The starting design is a 123-residue nanobody that lies across the beta strands of its target, the cyanobacterial small ribosomal subunit protein bS6, and reaches a neighbouring helix and loop.

Target sequence: MSNNYEMMYILRPDLSEEQVQEVSSKYKTMLQDSGASDLQVQVRGKRHLAYPIQNFNDGIYIQVNYKADGSQIKAVERDMRLGEMVIRYLTMKLDAEPIALEADAPPSEPAAPGA

Starting nanobody: DVQLVESGGGLVQPGGSLRLSCVASGFTISDYAMGWVRQAPGKGLEWVSDISIGGGTNYADSVKGRFAISRDNAKNTLYLQMNRLKPEDTAVYYCARHSNLISWMGGRYNAIAGQGTQVTVSS

The two are predicted to dock like this:
């Protein structure tokens, strides 16, 4: 059974553009070689982290959307975990009917005011 | 109807441990990236931990090595094991289901969350 997935990973901010392209191409190839299709890779750019990760205050965000049976996910995430360039990663399955997005509250506000 | 119910908070001495639980209903937790955020009195939301659908885990620097996120798919329940607790861990802890990764990882914690469970670390 084939599903739609979204993966977001954050790279160390001190990587060169060449290193970013090498990493993003590596994971794209790993997914393709393991049977993923319809890959869309978006380099979302360097962004300030709301919280430090491995003492970094910035990170380079990369988004990958793809279609696969899900067997690929553990191996890709293991490689990210064992490597030194990816500081955070998440994968989620996309629903057939996407959940409607609400306007975001600022991340630093106490108990994000509902009013 | 999607619902998350946190529990397991309480008062504990510094150095103590607590295990938070988050029971999910209306969806299967193994299909989503799930996480924990916390809010200390008078402060904004602070990301604590995530678990990816592939089982990979991420932790904020302030809790790494002390906290462990896990899930039990048979019980549709997310856990946060908190060890070596410090007074600065005092907060309301919320379980969250991620719905938009760029917003969440960018610090805009606009996600489905429960009511929270209070953790107080005090001597």
């Amino acid at each position: 059974m084939s599903n739609n997935y979204e993966m977001m990973y954050i790279l160390r901010p001190d990587l060169s553009e060449e290193q970013v392209q090498e990493v993003s191409s590596k994971y794209k190839t790993m997914l393709q070689d393991s049977g993923a299709s319809d890959l869309q890779v978006q380099v979302r750019g360097k962004r300030h982290l709301a919280y430090p990760i491995q003492n970094f205050n910035d990170g380079i965000y990369i988004q990958v959307n793809y279609k696969a049976d899900g067997s690929q996910i553990k191996a890709v995430e293991r490689d990210m975990r064992l490597g030194e360039m990816v500081i955070r990663y998440l994968t989620m399955k996309l629903d057939a009917e996407p959940i409607a997005l609400e306007a975001d509250a600022p991340p630093s506000e106490p108990a994000a005011p509902g009013a | 109807d999607v619902q998350l119910v946190e529990s397991g908070g309480g008062l504990v001495q510094p150095g103590g441990s607590l295990r938070l639980s988050c029971v999910a209903s209306g969806f299967t937790i193994s299909d989503y990236a799930m996480g924990w955020v916390r809010q200390a009195p008078g402060k904004g939301l602070e990301w604590v931990s995530d678990i990816s659908i592939g089982g990979g885990t991420n932790y904020a620097d302030s809790v790494k090595g002390r906290f462990a996120i896990s899930r039990d798919n048979a019980k549709n329940t997310l856990y946060l094991q908190m060890n070596r607790l410090k007074p600065e861990d005092t907060a309301v802890y919320y379980c969250a289901r991620h719905s938009n990764l760029i917003s969440w990882m960018g610090g805009r914690y606009n996600a489905i969350a429960g009511q929270g469970t209070q953790v107080t670390v005090s001597s």

All structures and binding changes here are computed predictions, with nothing measured in the lab. Residues are numbered sequentially along each chain, not by an antibody scheme.

The binder's L101, I102 and M105 cover a largely hydrophobic patch around the target's M8 and L90. Its D31 and I53 form backbone hydrogen bonds with the target's K93 and T91, while its D50 makes a salt bridge to R88. On the flanks, binder S52 and G56 hydrogen-bond to E77 on the target's helix, and binder D61 meets the loop around Q54. Each step alters the parent, meaning the best design so far.

We begin with G54→N, at a binder glycine that grazes I73, K74 and E77 on the target's helix. Predicted binding is diminished, and the parent stays. The variant cannot be placed reliably, so it is only a guess that asparagine crowds the helix.

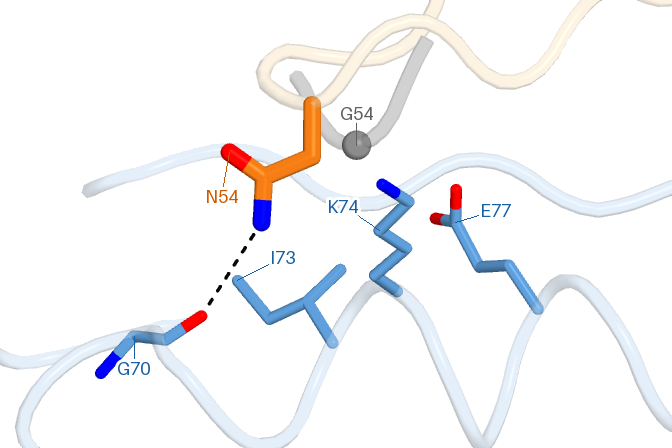
G54→N beside target G70, I73, K74 and E77, with close-ups showing the old side chain in gray, the new one in orange and target residues in blue. Here and below, any dashes link polar atoms that lie close in one sampled model; some don't hold up in repeat predictions, and the text doesn't count them.

D31→G removes a binder side chain at a position that rests against the target's K93 and shares a backbone hydrogen bond with it. Modelled engagement wanes, so D31 is kept. No dependable pose emerges. Glycine could still make the backbone bond, but its flexibility may leave the loop less ready to do so.

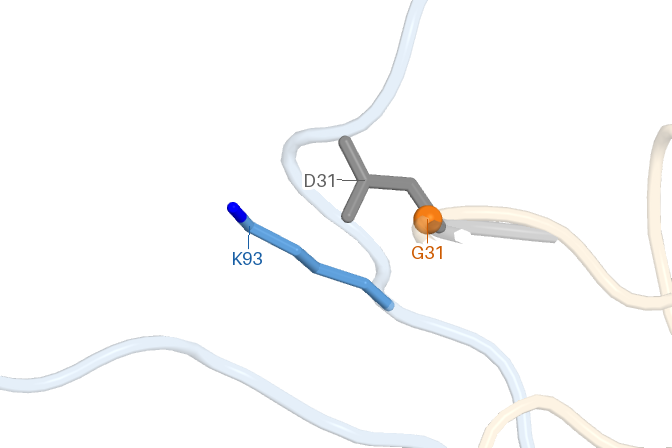
D31→G beside the target's K93.

The next step pairs N100→S with M105→F. The binder's N100 only brushes target M92, whereas M105 lies against M8, I10, R88 and L90 and hydrogen-bonds to Y61 through its backbone. The pair is predicted to be affinity-neutral and is not carried forward. The pose shifts, S100 has no consistent partner, and F105 keeps the methionine's contacts while adding packing against target Y61 and Y89. Neither substitution can be judged separately here.

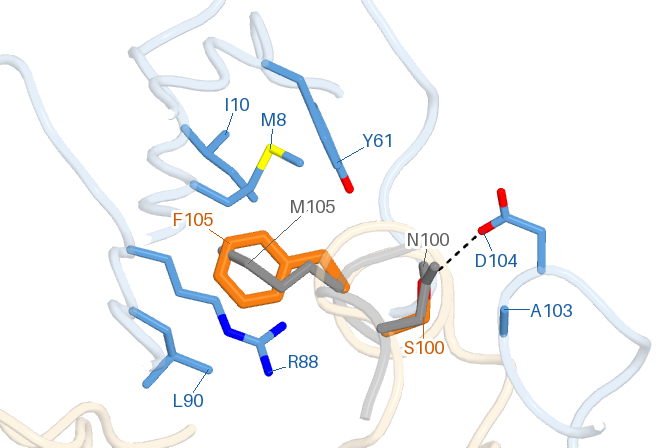
M105→F and N100→S, with target residues including M8, I10, Y61, R88 and L90.

Now consider I102→F, where the binder's isoleucine touches the target's M8, R44 and R47. Predicted binding is enhanced, and this variant becomes the parent. Phenylalanine keeps those neighbours and also reaches target Y61, while the backbone of binder G54 gains a hydrogen bond to E77. The broad ring probably covers this surface of methionine, arginine and tyrosine side chains more fully.

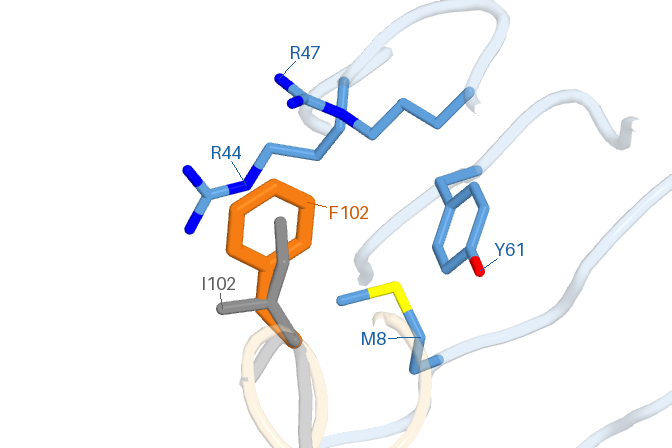
I102→F among the target's M8, R44, R47 and Y61.

S103→E puts a negative charge at a binder position with no lasting target contact. Computed engagement persists essentially unchanged, and the parent stands. Glutamate finds no regular partner either, which likely explains the indifference.

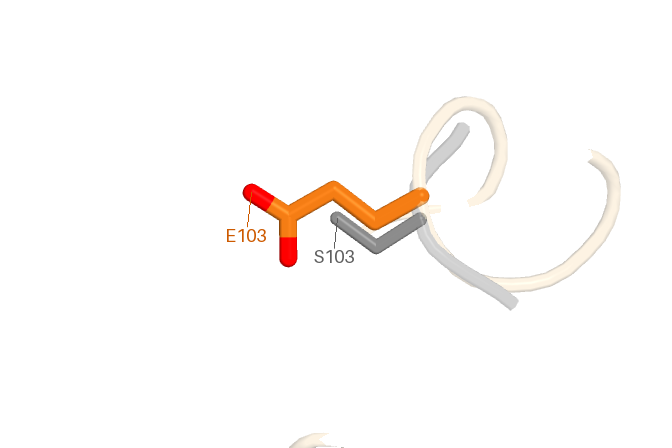
S103→E, with no target residue near enough to draw.

T57→V swaps a hydroxyl for a methyl group where the binder skims the target's Y89. The change is affinity-neutral in the prediction, so T57 remains. Valine makes the same glancing contact, suggesting that the hydroxyl contributes little.

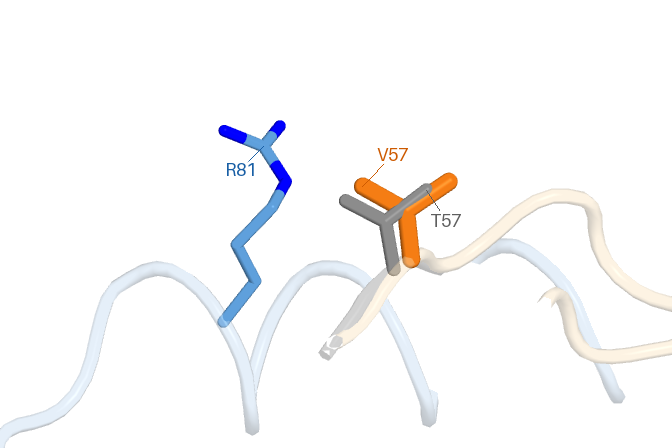
T57→V with the target's R81.

Next comes A33→F, at a small binder residue seated against the target's L90. Predicted binding is greatly diminished, and the substitution is dropped. There is no trustworthy pose to inspect, but a ring may simply not fit where a methyl group meets the strand.

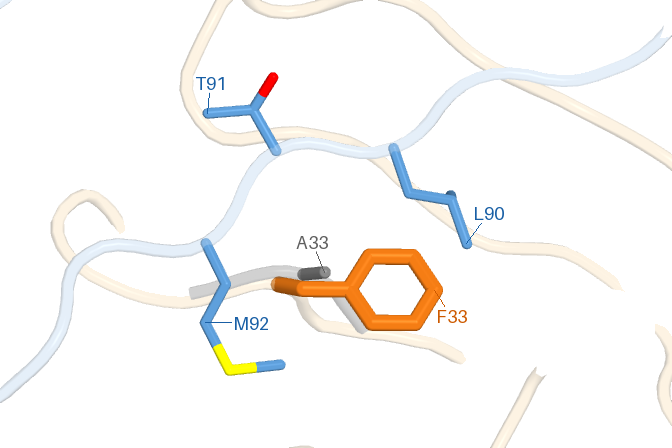
A33→F near the target's L90, T91 and M92.

N58→Y replaces a binder asparagine that leans on target R88 and hydrogen-bonds to the backbone of Y89. Modelled engagement falls sharply, so N58 stays. The variant's placement is uncertain. Tyrosine is much longer and probably cannot reproduce the amide's close bond to the strand.

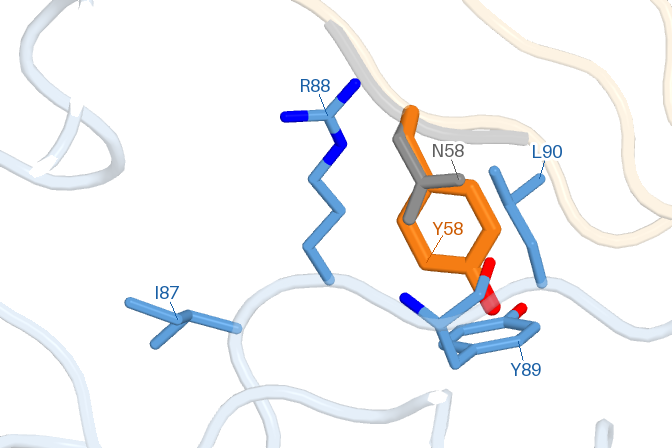
N58→Y laid onto the parent's pose, with target I87, R88, Y89 and L90.

N110→V alters a binder residue that touches S108 and E109 near the target's C-terminus. This is predicted to be a strongly affinity-reducing change, and it is set aside. The complex no longer settles into a convincing arrangement. Valine might suit those polar neighbours poorly or disturb the binder's own loop, but contacts with a probably flexible tail hardly explain so large a loss.

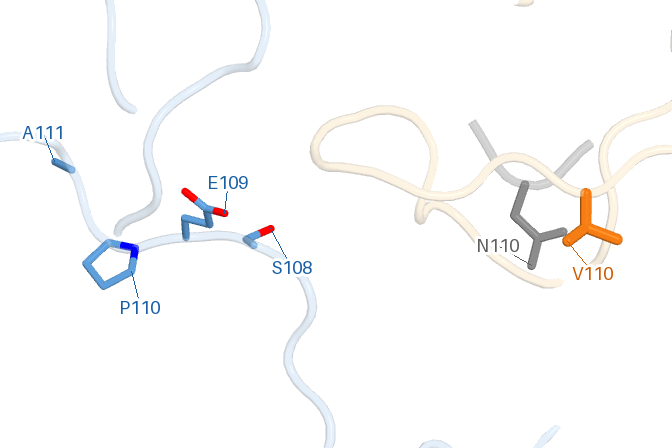
N110→V alongside the target's S108, E109, P110 and A111.

G54→S and N100→K are examined together. In the parent, G54 bonds through its backbone to target E77, and N100 just reaches M92. Predicted binding is diminished, and neither is kept. S54 touches target I73 and K74 and hydrogen-bonds to E77, but binder G56 loses its own bond to E77. K100 only skirts target E6 and M92. Together with the asparagine result, this hints that position 54 is best without a side chain, though the lysine could also be responsible.

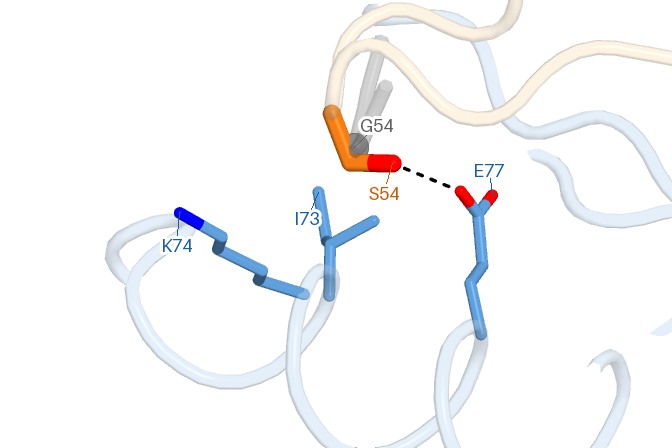
G54→S beside the target's I73, K74 and E77.

G106→L adds a side chain where the binder has only faint contact with the target's Y61. Modelled engagement intensifies greatly, making this the new parent. Leucine settles against target R47 and Y61, while binder M105 gains packing with Y61 and F102 gives up R47. The likely benefit is that leucine fills vacant space, covering the tyrosine ring and the arginine's nonpolar stem.

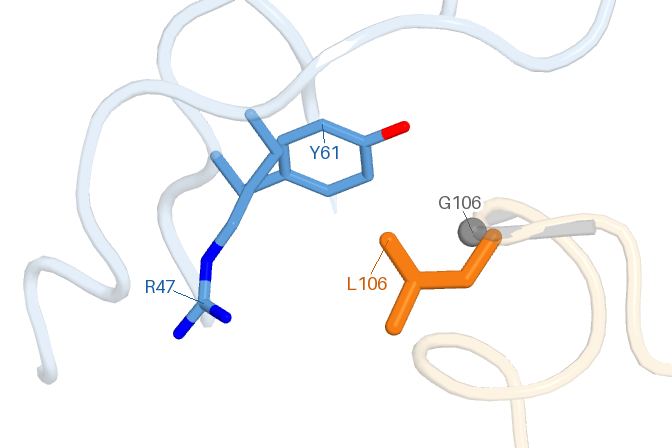
G106→L with the target's R47 and Y61.

L101→I reshapes a binder residue nestled among the target's E6, M7, M8, L90 and M92. The computed effect is a large reduction in affinity, so leucine stays. Isoleucine keeps all those neighbours except M7, but the pose shifts. Binder F102 loses target M8 and Y61, and W47 loses target I53. New contacts from binder A33 and H98 to M92, and from W104 to M8, apparently do not compensate. Branching closer to the backbone probably spoils the fit, even with size and hydrophobicity preserved.

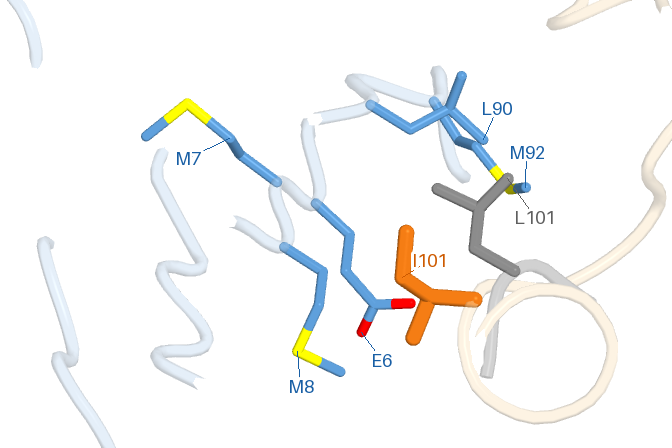
L101→I with the parent laid onto the variant's pose, among target E6, M7, M8, L90 and M92.

With S52→V, we examine a binder serine that touches target L90 and hydrogen-bonds to E77 and the backbone of T91. Predicted binding is severely diminished, and the parent is retained. Valine meets target E77 and Y89 without those bonds, and the binder moves. Its W47, D50 and I53 lose packing with target I53, L90 and Y5 respectively, although its D31 gains a salt bridge to K93, H98 meets L90 and W104 meets R88. The small hydroxyl seems to position the binder between helix and strand in a way valine cannot.

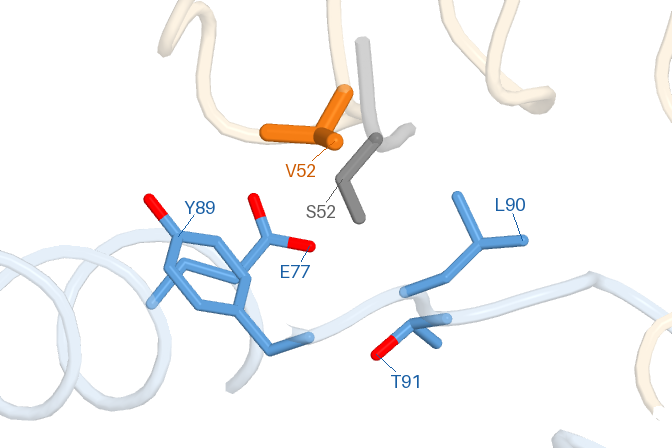
S52→V near the target's E77, Y89, L90 and T91.

M105→F returns on its own. The binder's methionine now contacts target M8, I10, Y61, R88, Y89 and L90, with its backbone bonded to Y61. Computed engagement weakens, so M105 remains. Phenylalanine has the same partners, while binder F102 regains target R47 and binder D61 loses packing with Q54. These contacts do not clearly explain the decline. The earlier neutral result involved a different parent and N100→S, so the ring's cost may depend on its surroundings.

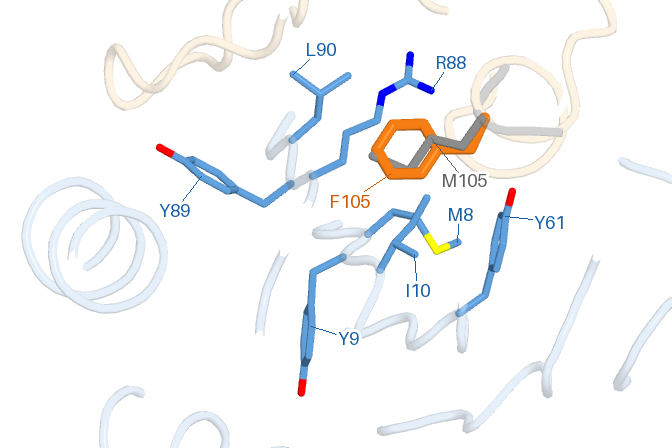
M105→F among target residues including M8, I10, Y61, R88 and L90.

A33→Y revisits the binder alanine next to the target's L90. It is predicted to reduce affinity heavily and is discarded. As with phenylalanine, no reliable pose results. The shared outcome points to aromatic bulk as the likely problem, with or without a hydroxyl.

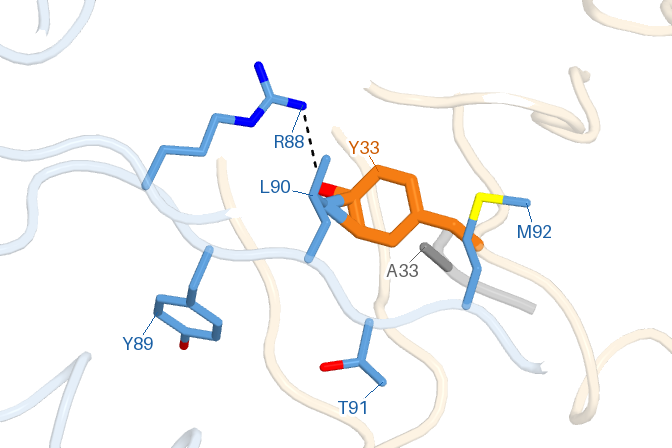
A33→Y beside the target's R88 through M92.

Here we look at H98→L, where the binder's histidine lightly touches target L90 and M92. Predicted binding is enhanced, and the variant takes over as parent. Leucine's contact with them is just as light, while binder Y32 loses its hydrogen bond to target D95 and L101 loses M7. The contacts leave the gain unexplained, though a nonpolar residue may sit more comfortably beside this hydrophobic patch.

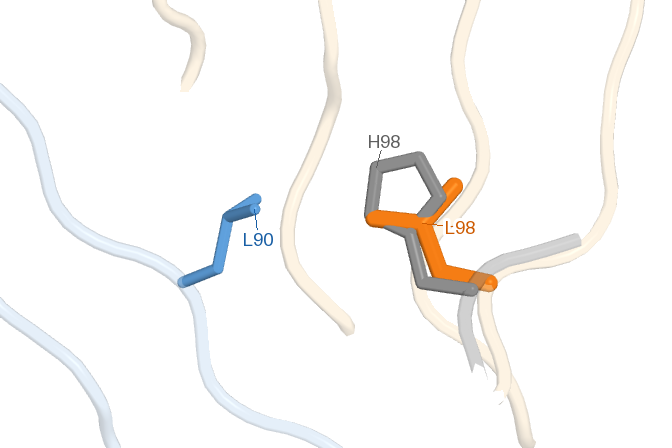
H98→L with the target's L90.

S103→E is tried in this newer parent, whose serine still has no regular contact with the target. Modelled engagement holds about level, and serine stays. Glutamate again finds no stable partner, consistent with a position outside the working interface.

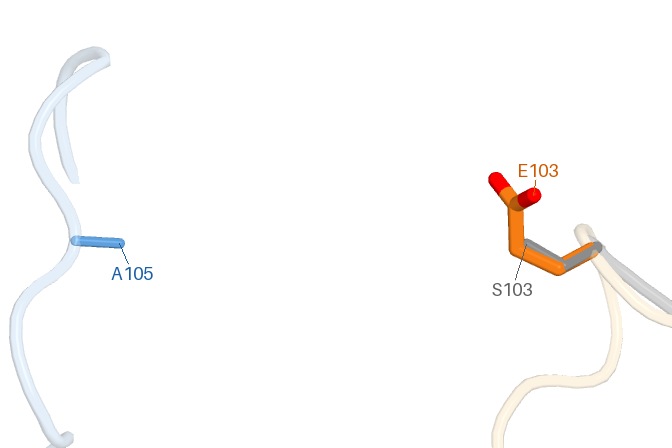
S103→E with the target's A105.

R108→H changes a binder arginine that brushes A105, P106 and S108 in the target's tail. It is expected to be affinity-neutral and is not adopted. Histidine keeps no persistent target contact, suggesting that the arginine's light touches matter little.

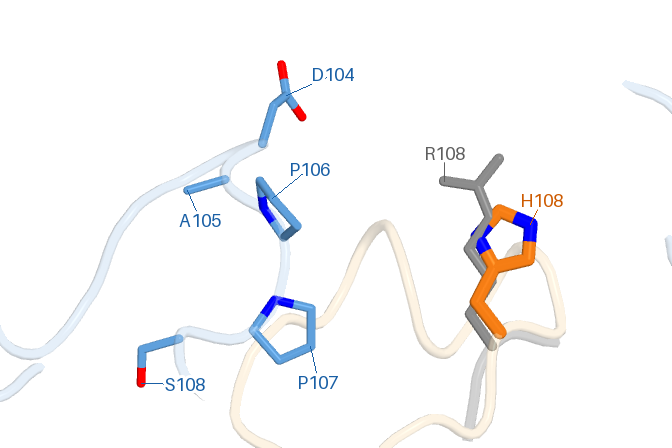
R108→H near the target's D104 through S108.

I29→F and L98→Y are examined as a pair. The binder's I29 has no sustained target contact, and L98 grazes target L90 and M92. Predicted binding is enhanced, and both are kept. F29 remains out of contact, while Y98 rests against L90. Relative to the parent, binder D31 gains packing and a backbone hydrogen bond with K93, and A33 gains contact with L90. Meanwhile, binder W47 loses target Y51, and M105 loses packing with Y61 and Y89. Tyrosine may cover L90 better, and F29 may support the loop carrying D31, but their contributions cannot be separated.

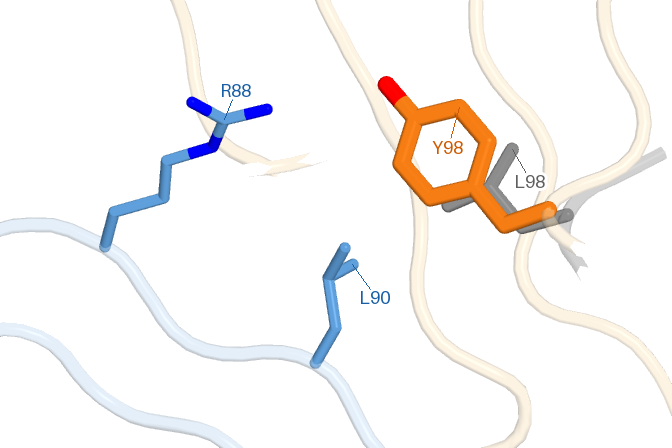
L98→Y beside the target's R88 and L90.

That variant is the best design overall. It differs from the start by I29→F, H98→Y (by way of leucine), I102→F and G106→L, has a confidently modelled interface, and is predicted to bind far better.

Final nanobody: DVQLVESGGGLVQPGGSLRLSCVASGFTFSDYAMGWVRQAPGKGLEWVSDISIGGGTNYADSVKGRFAISRDNAKNTLYLQMNRLKPEDTAVYYCARYSNLFSWMLGRYNAIAGQGTQVTVSS

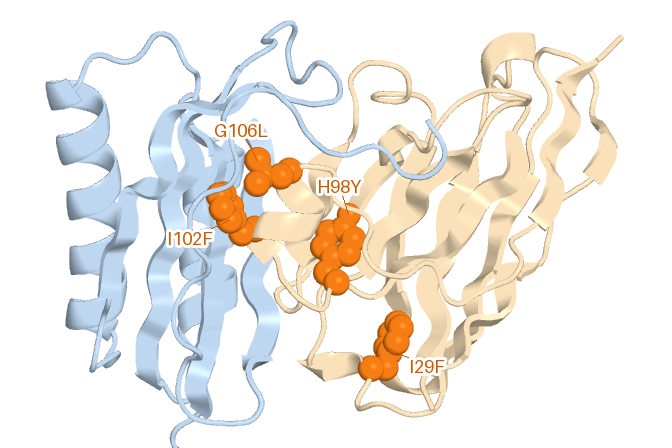
The whole final complex, with the target in pale blue, the binder in pale orange and side chains that differ from the start as orange spheres.

For this target, the predictions favor well-fitted hydrophobic cover over the strand surface around M8, Y61, L90 and M92. On the binder, that means leucine at 101, phenylalanine at 102, methionine at 105 and leucine at 106 to reach the target's R47 and Y61. Binder position 98 does better with leucine than histidine, and better again with tyrosine when F29 accompanies it.

The favored designs also keep their polar anchors. Binder S52 links the target's E77 and T91, N58 bonds to the backbone of Y89, and D31 pairs with K93, and each replacement tried at these positions lowers predicted binding. The binder's D50 salt bridge to R88, its I53 backbone pairing with T91 and its D61 bonds to the target's loop are present at both start and finish, though no substitution tests them.

The predictions argue against aromatic bulk at binder positions 33 and 58, valine at 52, isoleucine at 101 and phenylalanine at 105. They also favor leaving G54 and N110 alone, for less certain reasons. The substitutions tried at 57, 103 and 108 make little difference, so the more promising changes are those that extend nonpolar cover over the target's strands while preserving the hydrogen bonds around them.